# Side-chain replacements in a minibinder for a DUF7053 protein

The target was a DUF7053 domain-containing protein from Dothideales.

Target sequence: MFDSSFSYSSEQPLSRGASDAIALRLMHDMDVIMHLNPDCKGIKLVSDPSAIPQEYKVEDSLAFVPKKLWSGGVWYTAFFKPVEDGCDITIQAPGGFTSTNKWRLVRKPDGTRVISITSDAKCSKTFAYFVKKFLETQHGQLQRTFNERVEAVARPGIPRRRSSMPRSFRTMGSARDMVAA

Starting binder sequence: MKLKDLTPEAKWLYEEVKIAVKRKGEKSNAHLFAMHNKFSNFSEEEKKKFQKVMKELEKEYEKELKKEQ

Predicted complex (target, then binder):
Amino acid sequence: MFDSSFSYSSEQPLSRGASDAIALRLMHDMDVIMHLNPDCKGIKLVSDPSAIPQEYKVEDSLAFVPKKLWSGGVWYTAFFKPVEDGCDITIQAPGGFTSTNKWRLVRKPDGTRVISITSDAKCSKTFAYFVKKFLETQHGQLQRTFNERVEAVARPGIPRRRSSMPRSFRTMGSARDMVAA
Amino acid sequence: MKLKDLTPEAKWLYEEVKIAVKRKGEKSNAHLFAMHNKFSNFSEEEKKKFQKVMKELEKEYEKELKKEQ
Repeated sequence: MFDSSFSYSSEQPLSRGASDAIALRLMHDMDVIMHLNPDCKGIKLVSDPSAIPQEYKVEDSLAFVPKKLWSGGVWYTAFFKPVEDGCDITIQAPGGFTSTNKWRLVRKPDGTRVISITSDAKCSKTFAYFVKKFLETQHGQLQRTFNERVEAVARPGIPRRRSSMPRSFRTMGSARDMVAA
Repeated sequence: MKLKDLTPEAKWLYEEVKIAVKRKGEKSNAHLFAMHNKFSNFSEEEKKKFQKVMKELEKEYEKELKKEQ
């Protein structure tokens, strides 16, 4: 007798201003991908860095509890496998939840580019409704946040000031904003 | 008062948080994950209401800590 299995796939257009190289660099950065989830407190590589897939421990904050009351979190295991046009992320969490999440940069025949996420998940029947709803909501949020990160890397940071000066301004985003790949 | 405005699921989560805070987070990782999933399924409106109630709980506990000093 098996637990419930679900598959869900979604697409969202990649920001028109972003190059493929920037998008793929970010998709190849596990720290970037995991921190697209606003609850992520951090990740820790626990396998050999050269392993394929790499294994991480991931800690999420409990967004429903103020940090002054309790700063603890919940943890789970994630496996990261970069591929040419994206990455595969396998999640193993308590309660028998597992998922494989395939991120892909896809070029459509009409030339548009999309961020594709395909998730295949297994969970207990008790969690089945929650997992399905979670996947459907999570994809859109992750794709929108990914686009925000890609745009931040593609556009230099602009200081907040009224300036009529020519574009001799050379303040770029921080090195951290550019190193995500 | 504000607690009365919560759904039954949100009231359950509120009580679980109170227990966890009193026990300094001694709940198992699996139990914490179940609480996390429950919150994740709230509507945006329910999340906002719950977080306001959590802020009031935070104030209550900070007052309680000061009394014990």

All structures and changes in binding were computed predictions, unconfirmed by measurement.

## Leu13 to Ala, Phe33 to Asp and Phe39 to Leu

These binder replacements were predicted to diminish binding greatly, so the starting design remained the current lead. Leu13 in helix 1 and Phe39 in helix 2 had rested against target Phe64, while Phe33 had covered target Val74, Ala93 and Pro94. The variant could not be placed reliably. Shrinking two hydrophobic side chains and bringing a charge to a nonpolar patch could each have hurt.

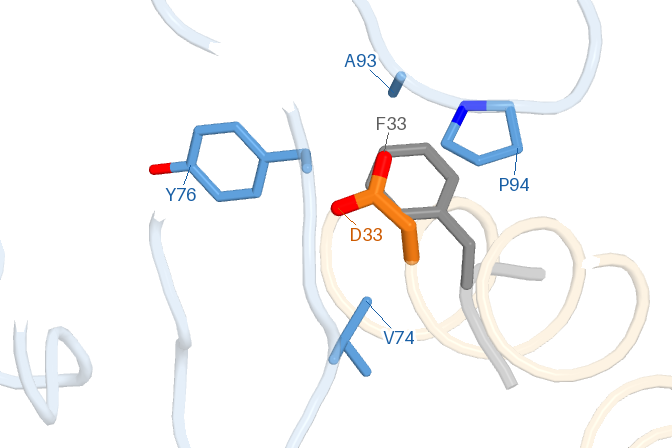
Phe33 to Asp near target Val74, Ala93 and Pro94, with the old side chain gray, the new one orange and target residues blue. Each close-up shows one of several predicted models, with close polar atoms joined by dashes; the text goes by what most predictions agree on, which may be fewer bonds.

## Val17 to Trp, Gln51 to Val and Leu57 to Ser

This design ranked lower. Val17 in helix 1 had touched target Phe64 and Val65; in helix 3, Leu57 had met target Leu69, while Gln51 had no steady partner. The new binding geometry was uncertain, but tryptophan may have crowded the target loop, and serine offered it little nonpolar surface.

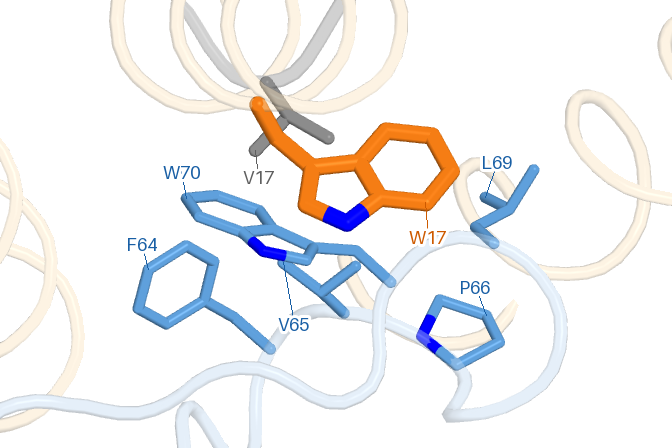
Val17 to Trp, overlaid on the earlier design's pose, near target Phe64, Val65 and Leu69.

## Ala20 to Val, Asn37 to Ile and Gln51 to Ser

Predicted affinity increased greatly, and this design became the current lead. In helix 2, Asn37 had lacked a steady contact, whereas Ile37 reached Phe127, Phe130 and Phe134 on a target helix. Val20 in helix 1 settled against target Trp70, which alanine had only grazed. Position 51 still had no partner.

The binder also shifted, bringing Leu32 against target Leu62 and Val74. Burying more aromatic surface probably helped, although no replacement was tested alone.

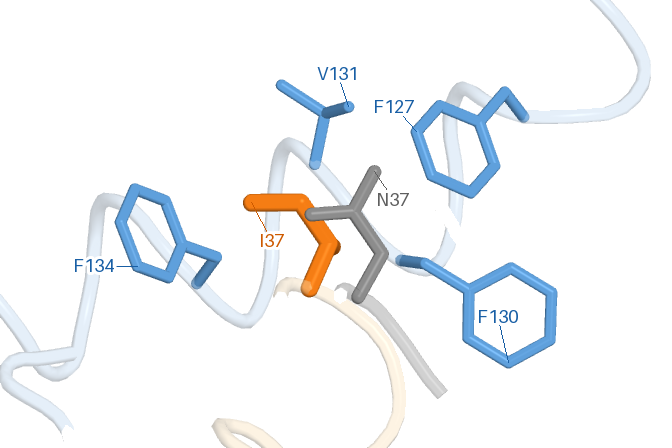
Asn37 to Ile beside target Phe127, Phe130, Val131 and Phe134.

## Phe33 to Tyr, Ile37 to Met and Glu62 to Asp

Predicted binding was essentially unchanged, and the current lead stayed. Tyr33 kept most of phenylalanine's contacts but lost target Phe97, and Met37 left the three target phenylalanines. Meanwhile, Asp62 in helix 3 formed a salt bridge with target Lys68, and binder Asn41 reached target Phe130. Gains and losses may have cancelled.

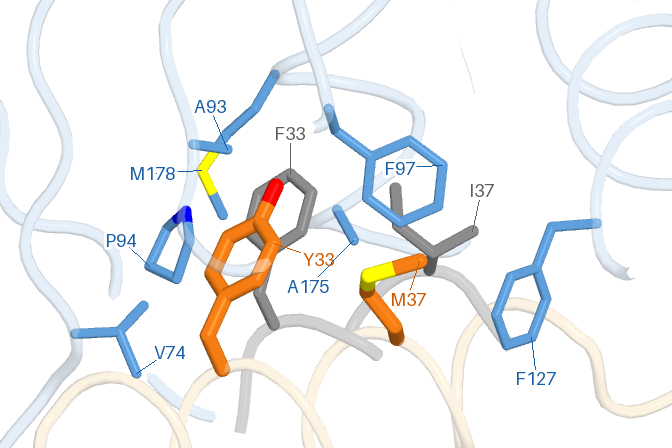
Phe33 to Tyr and Ile37 to Met, with target Val74, Pro94, Phe97 and Phe127.

## Phe33 to Trp and Glu58 to Trp

The modelled interaction got weaker. Trp33 exchanged target Phe97 for Tyr76, while binder Asn29 and Ala30 lost target Pro94, suggesting that the larger ring disturbed its neighbours. In helix 3, Trp58 kept target Pro66 and Leu69 but lost Lys68, whose positive charge may have suited glutamate.

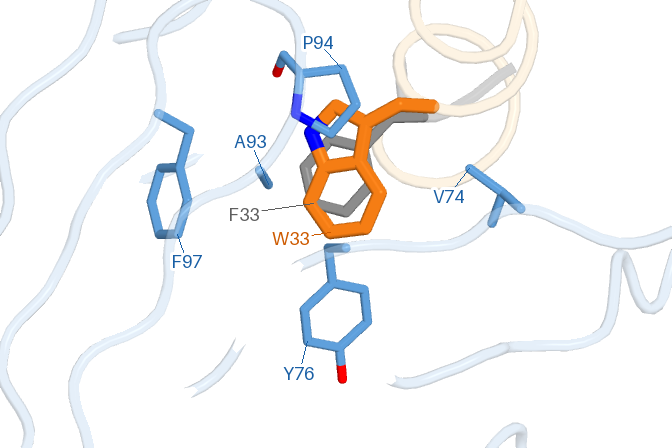
Phe33 to Trp among target Val74, Tyr76, Pro94 and Phe97.

## Lys24 to Trp, Ala30 to Ile and Glu62 to Asp

Together, these were predicted to diminish binding. Lys24, in a binder loop, had made a backbone hydrogen bond to target Trp70, which Trp24 merely brushed. Ile30 in helix 2 added target Gly95 to its Pro94 contact, but binder Ile37 lost target Phe127. Asp62 again paired with target Lys68, apparently without offsetting the losses.

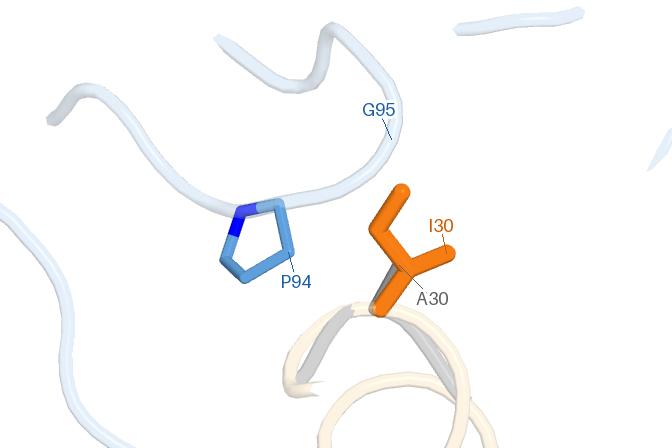
Ala30 to Ile beside target Pro94 and Gly95.

## His36 to Lys, Glu44 to Met and Glu58 to Asp

Predicted affinity decreased. His36 in helix 2 had hydrogen-bonded to target Asp60 and touched Asp39, Leu62 and Val74. Lysine formed salt bridges with both aspartates but gave up the nonpolar contacts, so complementary charge may not have been enough. In helix 3, the shorter Asp58 lost target Lys68 and Leu69, while position 44 remained without a stable contact.

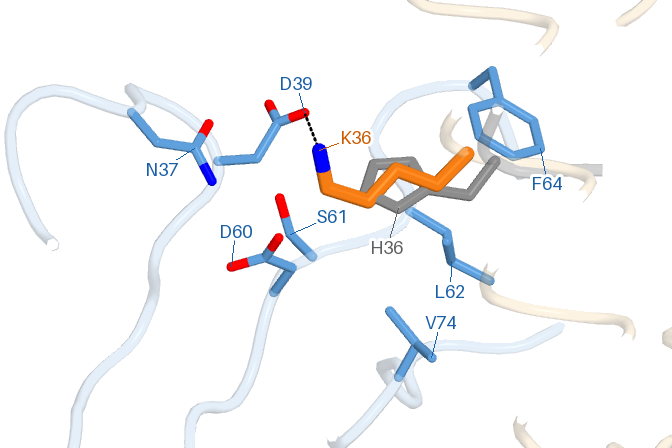
His36 to Lys near target Asp39, Asp60, Leu62 and Val74.

## Asn29 to Gly and Lys38 to Thr

This helix 2 pair ranked higher and was carried into the current lead. Gly29 gave up a hydrogen bond to the backbone of target Trp75 and only skimmed Val74 and Pro94. Thr38 lost lysine's contact with target Phe130. Contacts were lost elsewhere too, so they did not explain the improvement.

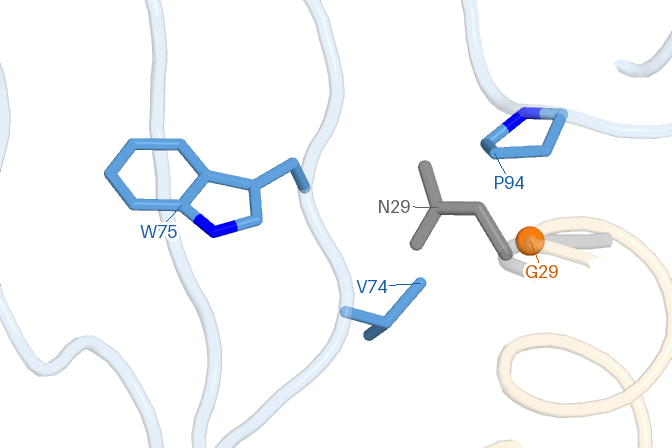
Asn29 to Gly beside target Val74, Trp75 and Pro94.

## Glu9 to Lys and Glu58 to Asp

The design ranked below the current lead. Lys9 in helix 1 scarcely reached target Phe130, where glutamate had made no steady contact. Asp58 kept target Pro66 and Lys68, even adding a salt bridge to the latter. These contacts left the decline unexplained.

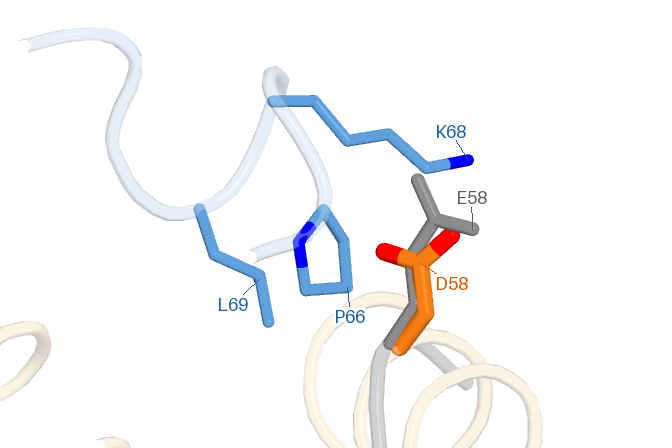
Glu58 to Asp near target Pro66, Lys68 and Leu69.

## Phe33 to Leu and His36 to Tyr

These replacements were predicted to boost binding, and both entered the current lead. Leu33 kept target Val74 and Phe97 and traded Ala93 for Pro94. Tyr36 replaced histidine's hydrogen bond to target Asp60 with bonds to target Asn37 and Asp39, while retaining Leu62 and reaching Phe134. A ring tipped with a hydroxyl plausibly suited this partly polar, partly hydrophobic site, though leucine may have shared the credit.

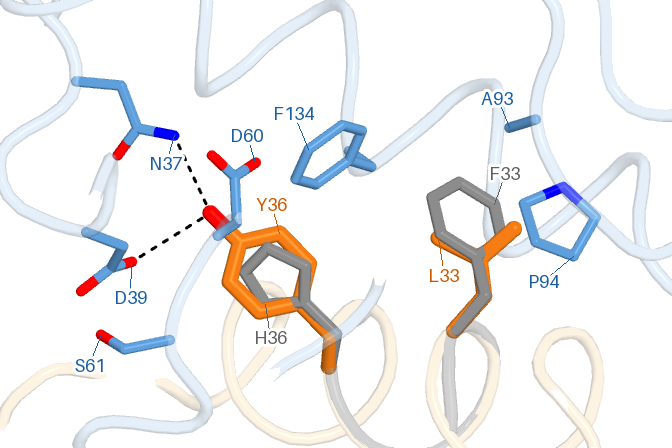
His36 to Tyr and Phe33 to Leu, with target Asn37, Asp39, Pro94 and Phe134.

## Phe50 to Met and Met54 to Phe

With this exchange in helix 3, the modelled interaction weakened. Met50 lost target Phe64, while Phe54 reached it and kept methionine's contact with target Pro66. Moving the ring one helical turn apparently did not reproduce the original fit.

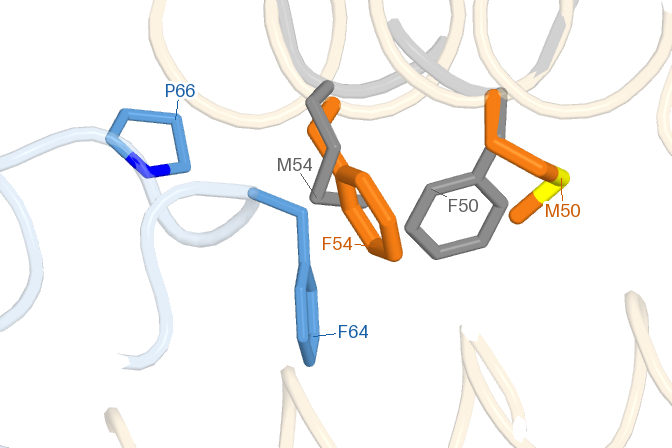
Met54 to Phe and Phe50 to Met beside target Phe64 and Pro66.

## Val17 to Asn, Ala34 to Leu and Glu62 to Arg

Predicted affinity decreased sharply. Asn17 still touched target Phe64 and Val65, but presented a polar amide to nonpolar side chains. Glu62 had formed a salt bridge with target Lys68 in the current lead, and arginine put a like charge there instead. Both changes probably carried a cost. Leu34 in helix 2 kept alanine's partner, target Phe127.

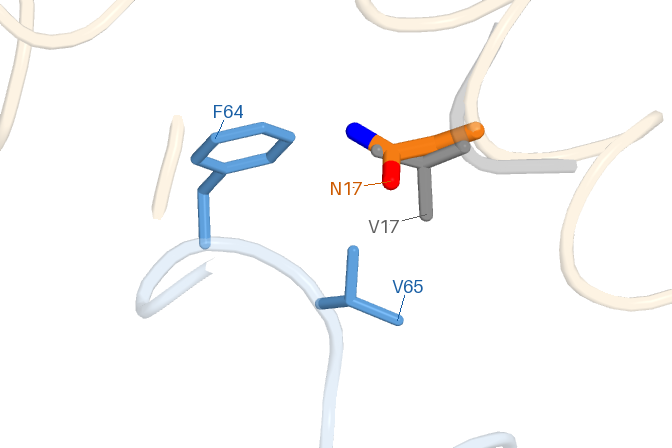
Val17 to Asn beside target Phe64 and Val65.

## Val20 to Met, Val21 to Trp and Gly29 to Arg

This combination ranked lower. In helix 1, Met20 and Trp21 kept the valines' respective partners, target Trp70 and Leu69. Arg29 restored the hydrogen bond to the backbone of target Trp75 and leaned on Pro94. The contacts showed no clear defect, although three larger side chains may have fitted less comfortably.

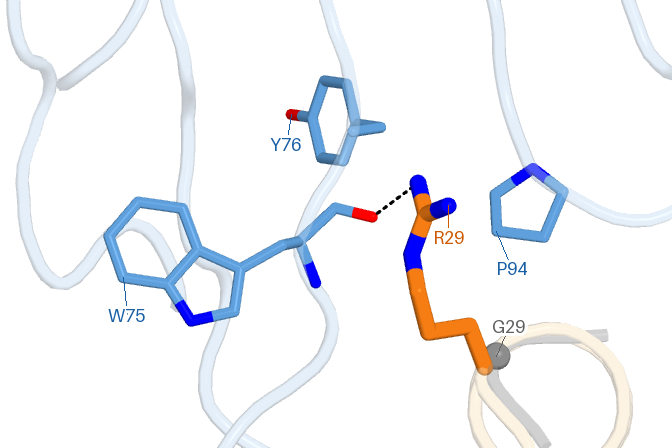
Gly29 to Arg near target Trp75, Tyr76 and Pro94.

## Ala30 to Ser, Met35 to Gln and Asn41 to Ile

These helix 2 replacements were predicted to diminish binding greatly. Ala30 had touched target Pro94, and Met35 had lain against target Leu62 and Phe64; both positions became polar. Asn41 had hydrogen-bonded to the backbone of target Phe130 and Phe134, which an isoleucine side chain cannot do. No dependable bound arrangement emerged, so these remained only plausible causes.

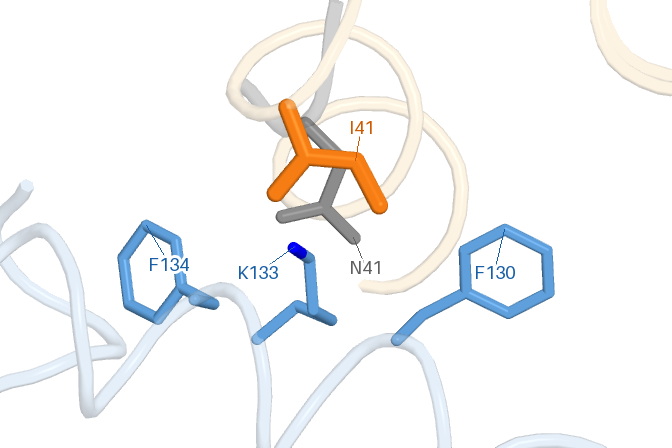
Asn41 to Ile near target Phe130, Lys133 and Phe134.

## Gly29 to Met and Met54 to Val

The modelled interaction got much weaker. Met29 made fuller contact with target Val74 and Pro94, and Val54 still met target Pro66, but the binder shifted and its Met35 lost target Leu62. Added bulk at 29 or shorter reach at 54 may have unsettled the fit.

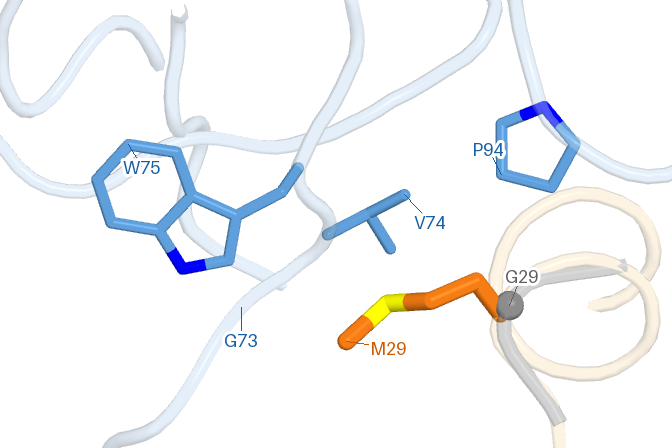
Gly29 to Met near target Gly73, Val74, Trp75 and Pro94.

## The final design and what the predictions favored

The best design combined Ala20 to Val, Asn29 to Gly, Phe33 to Leu, His36 to Tyr, Asn37 to Ile, Lys38 to Thr and Gln51 to Ser. It ranked far higher than the start, with a confidently predicted interface.

Final binder sequence: MKLKDLTPEAKWLYEEVKIVVKRKGEKSGAHLLAMYITFSNFSEEEKKKFSKVMKELEKEYEKELKKEQ

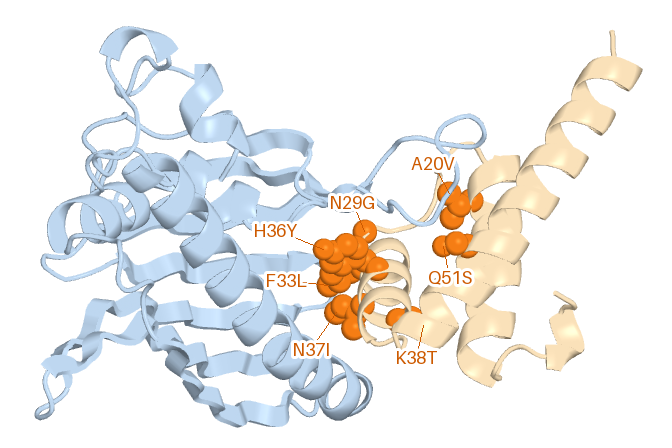
The final complex, with the target pale blue, the binder pale orange and side chains that differ from the start as orange spheres.

The predictions favored hydrophobic cover for the target loop from Leu62 to Trp70, supplied by binder Leu13, Val17, Val20, Val21, Leu32, Met35, Phe39, Phe50, Met54, Leu57 and Tyr61. Beside these, they favored glutamates at binder positions 58 and 62, facing target Lys68.

Along binder helix 2, they favored small residues at 29 and 30, leucine at 33 against target Val74, Pro94 and Phe97, and isoleucine at 37 against target Phe130 and Phe134, although a design with methionine there held level. Hydrogen bonds came from Tyr36, facing target Asn37 and Asp39, and from Asn41, facing the target backbone.

Because replacements came in groups, each preference remained an inference. The predictions argued against polar residues at the hydrophobic contacts, positive charge beside target Lys68, and extra bulk where a smaller side chain already fitted. An added salt bridge or hydrogen bond did not guarantee a higher rank.